Designing an antibody Fv against an antibiotic biosynthesis monooxygenase

The target is an antibiotic biosynthesis monooxygenase from Actinomycetota, possibly a single domain of the protein. The site spans helical surfaces around its Glu24, Asp59, Ala66 and Thr74, together with the loop from Gln32 to Val34. All structures and outcomes described here are computed, and none is measured.

Target sequence: MVGVLARFEFIAGHEEEISRFFAEGRAIVEGQPVSTGWYAARLGPTTYAAFAVFATEADRDGLLAAGGPVLSKTYGHLFAVPPTFDKADIVEHRTPAPVE

Starting design: VH: DVQLQESGPSLVKPSQTLSLTCSVTGDSISSYIWSWIRKFPGNRLEYMGYVLYSGTTNYNPSLKSRISITRDTSKNQYYLDLNSVTTEDTATYYCANSGEAYWGQGTLVTVSA VL: DIVLTQSPATLSVTPGNSVSLSCRASQSVGSLLHWYQQKSHESPRLLIKAASTRVSGIPSRFSGSGSGTDFTLSINSVETEDFGMYFCQQANLLDRTFGGGTKLEIK

A model of the two together, with the target as the first chain:
């Protein structure tokens, strides 16, 4: 079980576009549904992170390679600095069972 | 539940543009991938492309010079335009969403002189 | 483009017997492979997503396995309602393709 931590620093004053970026990121994950957990979080006014979990490195690397070009086509101008992506092994986890 | 319904002409002449509408009810198109797929005679499926809420698209490379997929968020609809059709474009056309978990009923489009 | 080769093209089976359908990818797709059923005059129905995850409402006699390039859809104890076309799909966001299909028919 593997993951990725993405960190984003955006240019100021683009809150609506940043919100759309993360909504479209969720759409990307739904369209290539190999992630078993995906979270996007705001850490500060222009600082965000996302964390995603996958069964395999191949599934993680495939989603990153496919999703990046789709999103950067529209949203690449929003980044104050290039995003970072830290690949990780999952050492502990808990996900509640879905409500039926 | 999400429901999808294709609409448009059932007959198109060669060299014309095939234009279809997908109407979406039961959910907004805001958070999902919205796709067009077609089924040829002989049961071959072809993925044509998709559109996102932002208008961002991705197209099958074999169709890239002829295809346009657009959306109207106020009507909760998205559209297929396929230019310069030939008889080889005769197929049943489907709209689909959410990684193709929900499909429209399909509409047969015949390209004939 | 990733080519998906499904075999056999036609599979004849007596209801009650079990079958396996094969899908082979021209390059690795990890676990990103879906299985669809399409009966006559119906839209495709998603059965299995991401190689092995059965979609809610799909009978437990359907199961998927495999990763990388070789994938199998298994139907344990085929029922008369199961006859029709079965398609695999790889759903990479930049290159989404379908296999050629397997027709499951009554023997």
């Amino acid at each position: 079980m593997v993951g990725v931590l993405a960190r984003f620093e955006f240019i100021a004053g683009h809150e609506e576009e940043i919100s759309r970026f993360f909504a479209e990121g969720r759409a990307i994950v739904e369209g290539q549904p190999v992630s078993t957990g995906w979270y996007a979080a705001r850490l500060g006014p222009t600082t965000y992170a996302a964390f995603a979990v996958f069964a395999t490195e191949a599934d993680r690397d495939g989603l990153l390679a496919a999703g990046g070009p789709v999103l950067s086509k529209t949203y690449g101008h929003l980044f104050a600095v290039p995003p970072t992506f830290d690949k990780a092994d999952i050492v502990e986890h808990r996900t509640p069972a879905p409500v039926e | 539940d999400v429901q999808l319904q294709e609409s448009g002409p059932s007959l198109v002449k060669p060299s014309q543009t095939l234009s279809l509408t997908c109407s979406v009810t039961g959910d907004s198109i805001s958070s999902y991938i919205w796709s067009w797929i077609r089924k040829f005679p002989g049961n071959r499926l072809e993925y044509m492309g998709y559109v996102l809420y932002s208008g961002t698209t991705n197209y099958n490379p074999s169709l890239k010079s002829r295809i346009s997929i657009t959306r109207d968020t106020s009507k909760n609809q998205y559209y297929l335009d396929l230019n310069s059709v030939t008889t080889e474009d005769t197929a049943t056309y489907y709209c689909a969403n959410s990684g193709e978990a929900y499909w429209g009923q399909g509409t047969l489009v015949t390209v004939s002189a | 483009d990733i080519v998906l080769t499904q075999s056999p093209a036609t599979l004849s089976v007596t209801p009650g017997n079990s079958v396996s359908l094969s899908c082979r990818a021209s390059q690795s797709v990890g676990s990103l492979l879906h299985w669809y059923q399409q009966k006559s005059h119906e839209s495709p129905r998603l059965l299995i997503k991401a190689a092995s995850t059965r979609v809610s409402g799909i009978p437990s006699r359907f199961s998927g396995s495999g990763s990388g390039t070789d994938f199998t859809l298994s139907i344990n104890s085929v029922e008369t309602e199961d006859f029709g076309m079965y398609f695999c799909q790889q759903a990479n966001l930049l290159d989404r393709t379908f296999g050629g299909g397997t027709k499951l028919e009554i023997k």

Numbering is sequential along each chain. Antibody residues are marked heavy-chain or light-chain, and unmarked residues belong to the target.

Initially, heavy-chain Ile33 and Leu52 rest against Gly31 and Glu24 respectively, while heavy-chain CDR-H2 forms hydrogen bonds to Glu24, Lys73 and Thr74. The light chain covers the target loop and Ala66, and bonds to Asp59. Each step modifies the best design so far and is judged against it.

1. Heavy-chain Ser54Thr and light-chain Arg96Leu replace hydrogen-bond partners of Glu24 and the Gly31 backbone, respectively. The pair is predicted to be severely damaging, and no reliable binding mode emerges. Leucine cannot reproduce arginine's side-chain bond, and threonine's extra methyl group may crowd its surroundings.

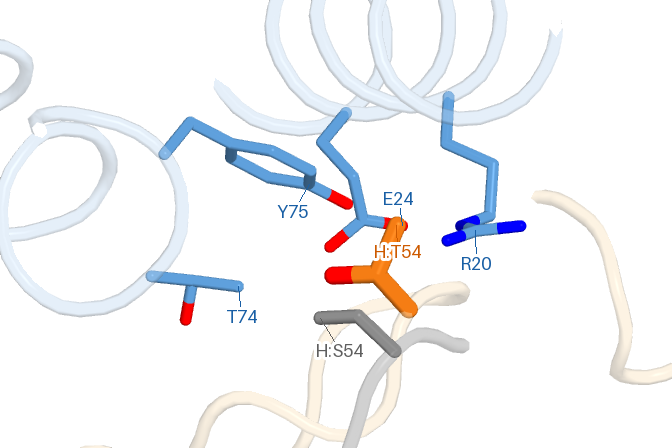
Heavy-chain Ser54Thr near Glu24 and Tyr75, with the old side chain gray, the new one orange and target residues blue. Here and below, any dashes link polar atoms that lie close in one sampled model; the text follows the consensus of the predictions, so the two can differ.

2. Light-chain Ala91Leu, Asn92Leu and Leu93Tyr alter CDR-L3. The first two original residues only graze the target, whereas the leucine contacts Ile28, Gly31, Gln32 and Ala66 and makes a backbone hydrogen bond to Gln32. The calculation strongly disfavors the variant and cannot place it with confidence. Three larger side chains may overfill this region.

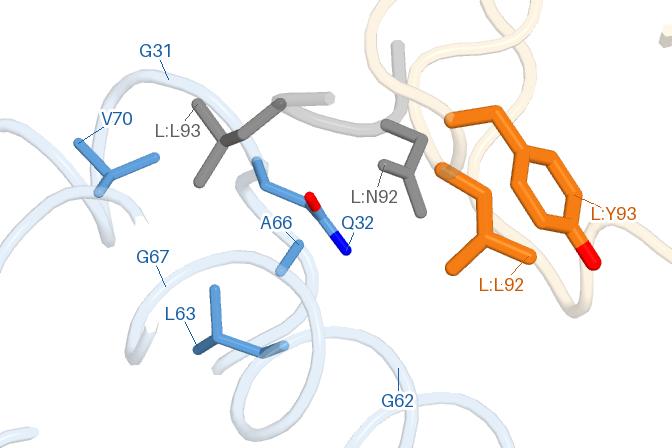
Light-chain Leu93Tyr and Asn92Leu near Gln32, Ala66 and Val70.

3. Heavy-chain Tyr53Phe removes a hydroxyl from a residue skirting Arg20 and Glu24, and light-chain Leu93Asp replaces the leucine between Ile28 and Ala66. This is a much poorer predicted binder, with an uncertain orientation. Burying a carboxylate against nonpolar residues is a plausible cost.

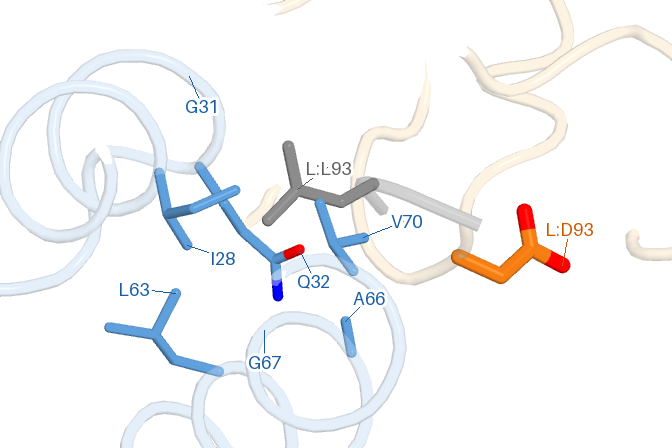
Light-chain Leu93Asp near Ile28, Gln32 and Ala66.

4. The mutations are heavy-chain Ser31Arg, Thr56Phe and Glu100Lys. The serine brushes Arg26 and Ala27, the threonine bonds to Thr74, and the glutamate has no stable contact. The combination is predicted to be advantageous, and all three are carried forward.

The phenylalanine lies against Val70 and Lys73, although the bond from heavy-chain Thr57 to Lys73 and the contact of light-chain Leu93 with Gly31 disappear. Both new positive charges sit near Arg26, which should be repulsive, so aromatic packing is the more likely source of the gain.

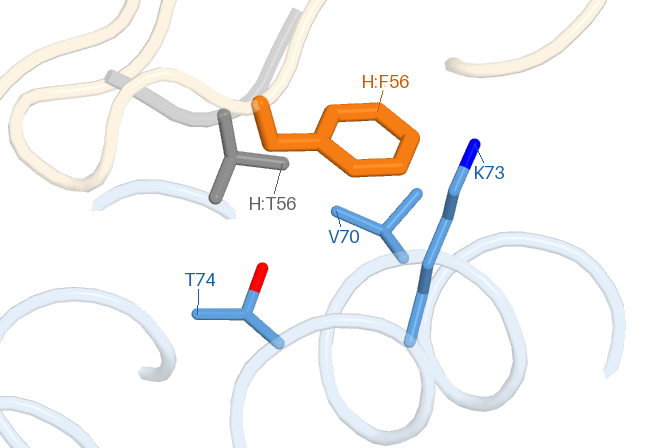
Heavy-chain Thr56Phe near Val70, Lys73 and Thr74.

5. Heavy-chain Arg31Trp removes a positive charge beside Arg26, while light-chain Leu93His replaces the contact with Ile28, Gln32 and Ala66. The predicted effect is highly deleterious, leaving no dependable model of the complex. Any electrostatic relief may be outweighed by tryptophan's bulk or by a polar ring in the leucine's place.

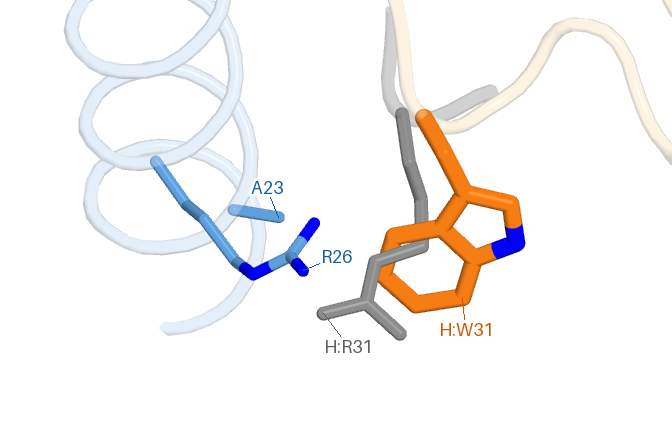
Heavy-chain Arg31Trp near Ala23 and Arg26.

6. Heavy-chain Phe56Ile changes the residue lying on Val70 and Lys73, and light-chain Val29Tyr changes one without steady target contact. The result is a poorer predicted binder. The isoleucine touches Thr74 instead, and the tyrosine gains no lasting contact, suggesting that a broad ring covers this helix better than a branched side chain.

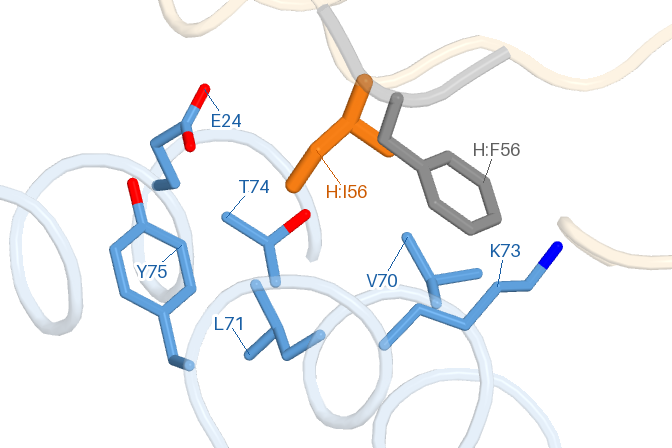
Heavy-chain Phe56Ile near Val70, Lys73 and Thr74.

7. Heavy-chain Ser54Tyr replaces a serine now bonded to Glu24 through both backbone and side chain, and light-chain Ala50Trp enlarges a residue at the edge of Pro33. The calculation weighs heavily against the pair and finds no convincing arrangement. Either ring may need more room than is available.

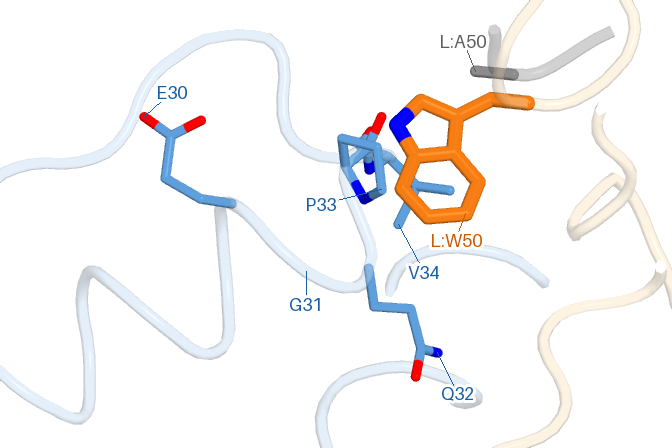
Light-chain Ala50Trp near Gln32, Pro33 and Val34.

8. Heavy-chain Ile33Met and Phe56Arg exchange residues resting on Ala27 and on Val70 and Lys73, respectively. Predicted binding suffers greatly, and the placement becomes unreliable. Arginine would bring positive charge beside Lys73, while flexible methionine may fit less snugly than isoleucine.

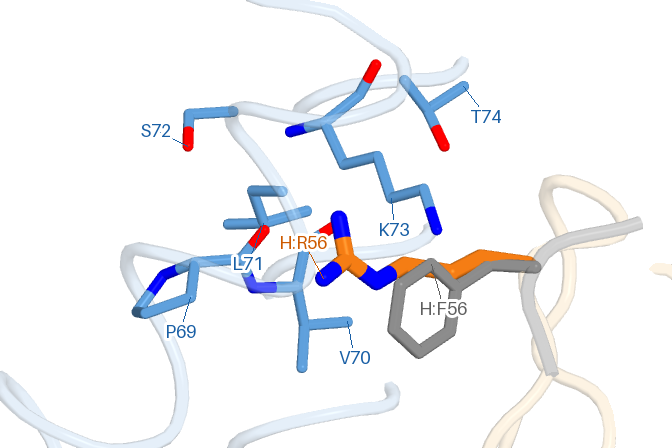
Heavy-chain Phe56Arg near Val70, Lys73 and Thr74.

9. Light-chain Gly30Asp, Ser31Ala and Leu32Val remodel CDR-L1. The glycine grazes Ala58 and Asp59, the serine bonds twice to Asp59, and the leucine contacts Gln32 and Val34. The set is predicted to be very damaging and yields no trustworthy complex. Removing a hydroxyl and adding negative charge probably both work against recognition of Asp59.

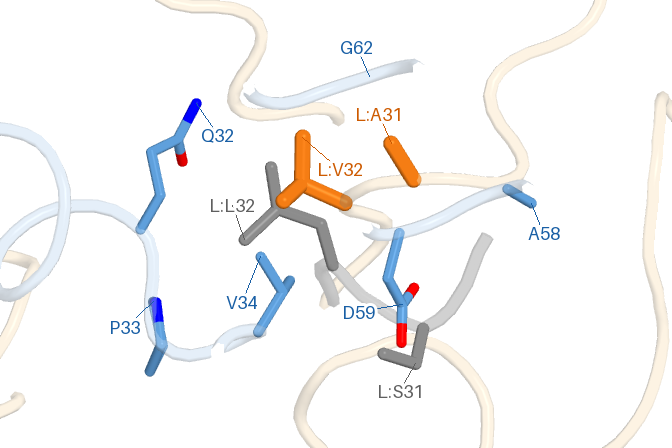
Light-chain Leu32Val and Ser31Ala near Gln32, Val34 and Asp59.

10. Heavy-chain Tyr53Ile replaces a residue that now leans on Arg20 and bonds through its backbone to Glu24. Light-chain Leu32Asn replaces the leucine against Gln32 and Val34. The calculation favors this variant, and both mutations are retained.

The isoleucine keeps the backbone bond and fits against Arg20, Ala23 and Glu24, while the asparagine preserves the leucine's contacts. Heavy-chain Arg31 gains a backbone bond to Arg26, heavy-chain Tyr32 meets Arg26, and heavy-chain Ile33 reaches Ile28. Closer seating on this helix apparently outweighs the loss of the heavy-chain Ser54 side-chain bond and of packing by heavy-chain Phe56 on Val70 and light-chain Leu93 on Gln32.

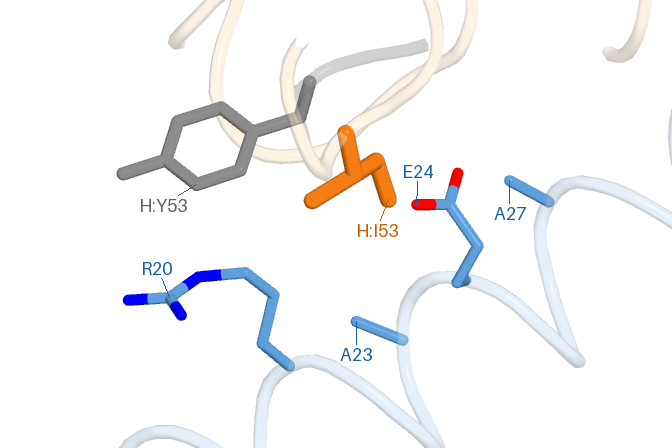
Heavy-chain Tyr53Ile near Arg20, Ala23, Glu24 and Ala27.

11. Heavy-chain Leu52Asn and Ser54Tyr alter two neighbors of Glu24. The leucine also touches Val70, and the serine touches Tyr75. The variant is a far poorer predicted binder whose position remains unresolved. Lost nonpolar packing may contribute, as may crowding by the tyrosine also tried in step 7.

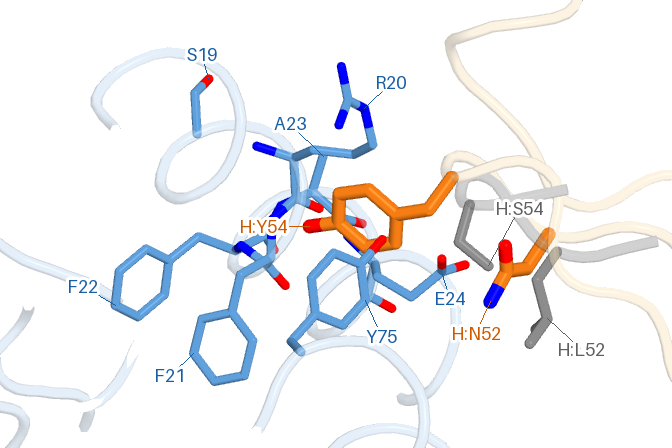
Heavy-chain Leu52Asn and Ser54Tyr near Arg20, Glu24 and Tyr75.

12. Light-chain Ala91Thr enlarges a residue bordering Gly31 to Pro33, and light-chain Leu93Trp replaces the leucine now among Ile28, Ala66 and Val70. The pair is predicted to be strongly deleterious, with no secure binding geometry. Together with steps 2, 3 and 5, this suggests a hollow suited to leucine's shape and nonpolar character, although every replacement has accompanying mutations.

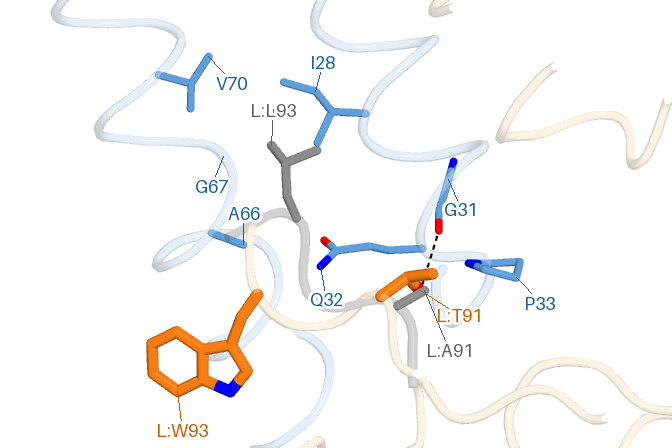
Light-chain Leu93Trp and Ala91Thr near Ile28, Gln32 and Val70.

13. Heavy-chain Gly99Ser adds a side chain in CDR-H3, where glycine only skims Glu30 and Gly31. Light-chain Asp95Ser changes a residue with no persistent contact. The outcome is predicted to be beneficial, and both are kept.

The heavy-chain serine bonds to the Ala27 backbone and rests against Glu30, while heavy-chain Phe56 gives up a contact with Thr74. The new bond is a likely source of the gain, since the light-chain serine still has no steady partner.

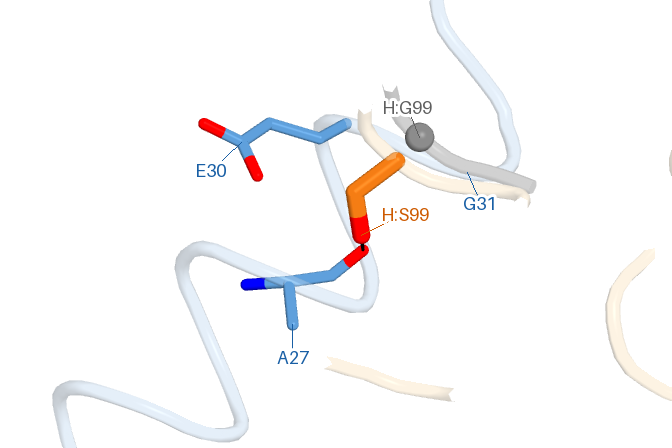
Heavy-chain Gly99Ser near Ala27, Glu30 and Gly31.

14. Heavy-chain Ile53Leu rearranges the side chain against Arg20, Ala23 and Glu24, and light-chain Asn92Leu replaces a marginal neighbor of Gln32 and Ala66. The calculation disfavors the pair by a wide margin. The heavy-chain leucine retains only Arg20, and the light-chain leucine merely brushes Gln32. Heavy-chain Ile33 loses its packing and heavy-chain Ser99 its bond, despite gains at heavy-chain Leu52 and Ser54. Isoleucine's branching may help seat the whole heavy chain.

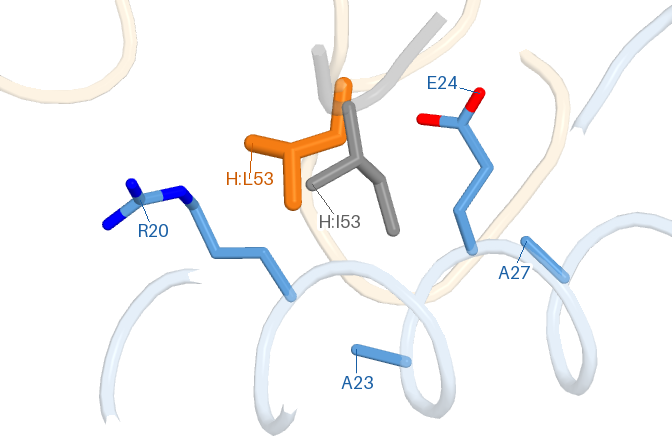
Heavy-chain Ile53Leu near Arg20, Ala23 and Glu24.

15. Heavy-chain Ser99Gly removes the side chain engaging Ala27 and Glu30, while light-chain Ala91Leu enlarges a residue just reaching Gly31 and Gln32. A much poorer predicted binder results. The leucine gains a backbone bond to Gln32 and heavy-chain Ser54 meets Thr74, but the glycine hardly engages the target. The lost hydroxyl may matter, although the leucine could also be responsible.

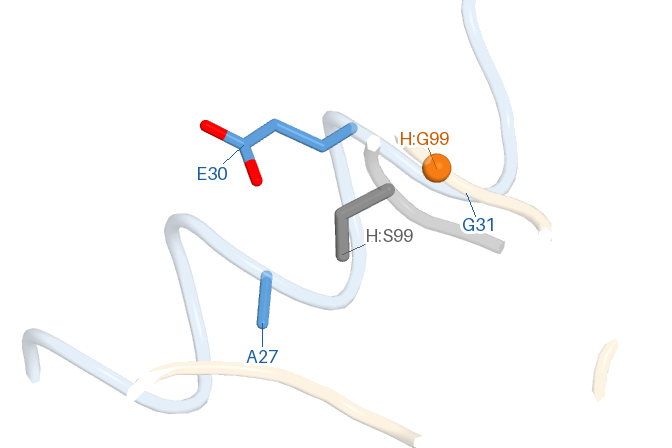
Heavy-chain Ser99Gly near Ala27, Glu30 and Gly31.

16. Heavy-chain Ser99Asp accompanies light-chain Val29Asn and Ser31Ile. The heavy-chain serine bonds to Ala27, the valine grazes Asp59, and the light-chain serine bonds to Asp59. The combination is predicted to be severely damaging, without a well-defined complex. Two hydroxyl donors vanish, and the aspartate probably repels Glu30.

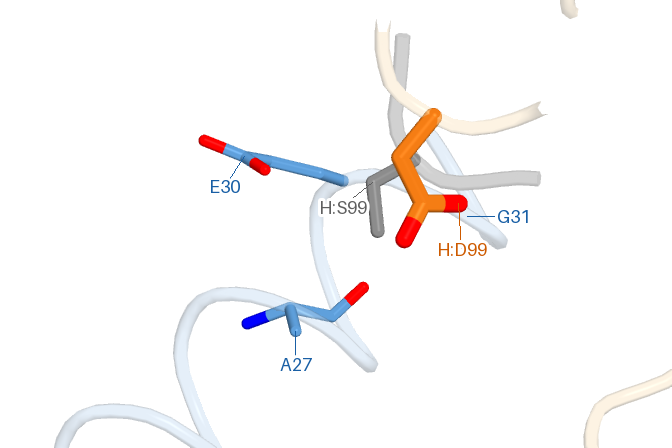
Heavy-chain Ser99Asp near Ala27, Glu30 and Gly31.

17. Heavy-chain Ile33Leu alters the residue against Ala27 and Ile28, alongside light-chain Ala91Leu beside Gly31 and Gln32. The predicted effect is markedly deleterious. The light-chain leucine bonds through its backbone to Gln32 and meets Pro33, but the heavy-chain leucine scarcely reaches Ala27. Heavy-chain Ile53 loses its hold on Arg20 and Glu24, although nearby CDR-H2 residues gain contacts. Either mutation may shift the antibody along the helix.

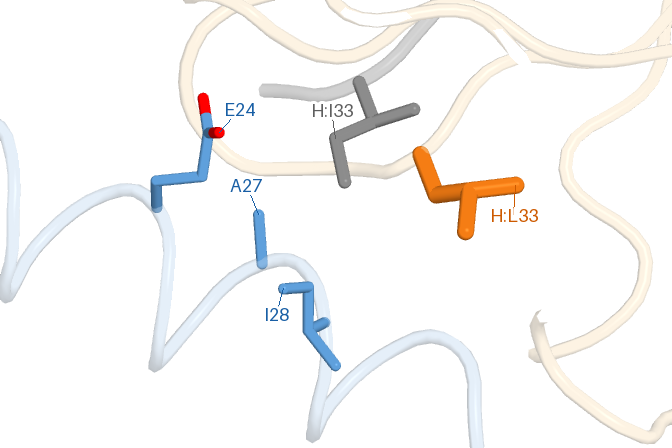
Heavy-chain Ile33Leu near Glu24, Ala27 and Ile28.

The best design overall comes from step 13. It carries heavy-chain Ser31Arg, Tyr53Ile, Thr56Phe, Gly99Ser and Glu100Lys with light-chain Leu32Asn and Asp95Ser. It is a far better predicted binder than the starting design, and its interface is modelled with confidence.

Final design: VH: DVQLQESGPSLVKPSQTLSLTCSVTGDSISRYIWSWIRKFPGNRLEYMGYVLISGFTNYNPSLKSRISITRDTSKNQYYLDLNSVTTEDTATYYCANSSKAYWGQGTLVTVSA VL: DIVLTQSPATLSVTPGNSVSLSCRASQSVGSNLHWYQQKSHESPRLLIKAASTRVSGIPSRFSGSGSGTDFTLSINSVETEDFGMYFCQQANLLSRTFGGGTKLEIK

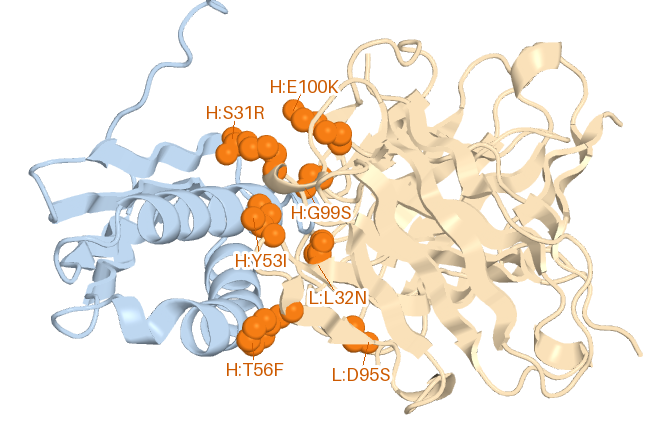
The final complex, with the target pale blue, the binder pale orange and side chains that differ from the start as orange spheres.

The predictions favor a close fit along the helix from Arg20 to Gly31. This involves branched isoleucines at heavy-chain positions 33 and 53, a nonpolar leucine at heavy-chain 52, and small serines at heavy-chain 54 and 99, beside Glu24 and Ala27. An aromatic ring at heavy-chain 56 suits the surface at Lys73. In the light chain, the favored pattern has Leu93 among Ile28, Ala66 and Val70, with light-chain Ser31 donating hydrogen bonds to Asp59 and light-chain Arg96 to the Gly31 backbone.

The calculation disfavors variants that enlarge heavy-chain Ser54 or light-chain Ala91, replace light-chain Leu93, or exchange either isoleucine even for leucine. It also argues against acidic residues beside Glu30 or Asp59 and arginine beside Lys73, although positive charge near Arg26 is tolerated. Because every step combines mutations, these preferences remain inferences about individual positions.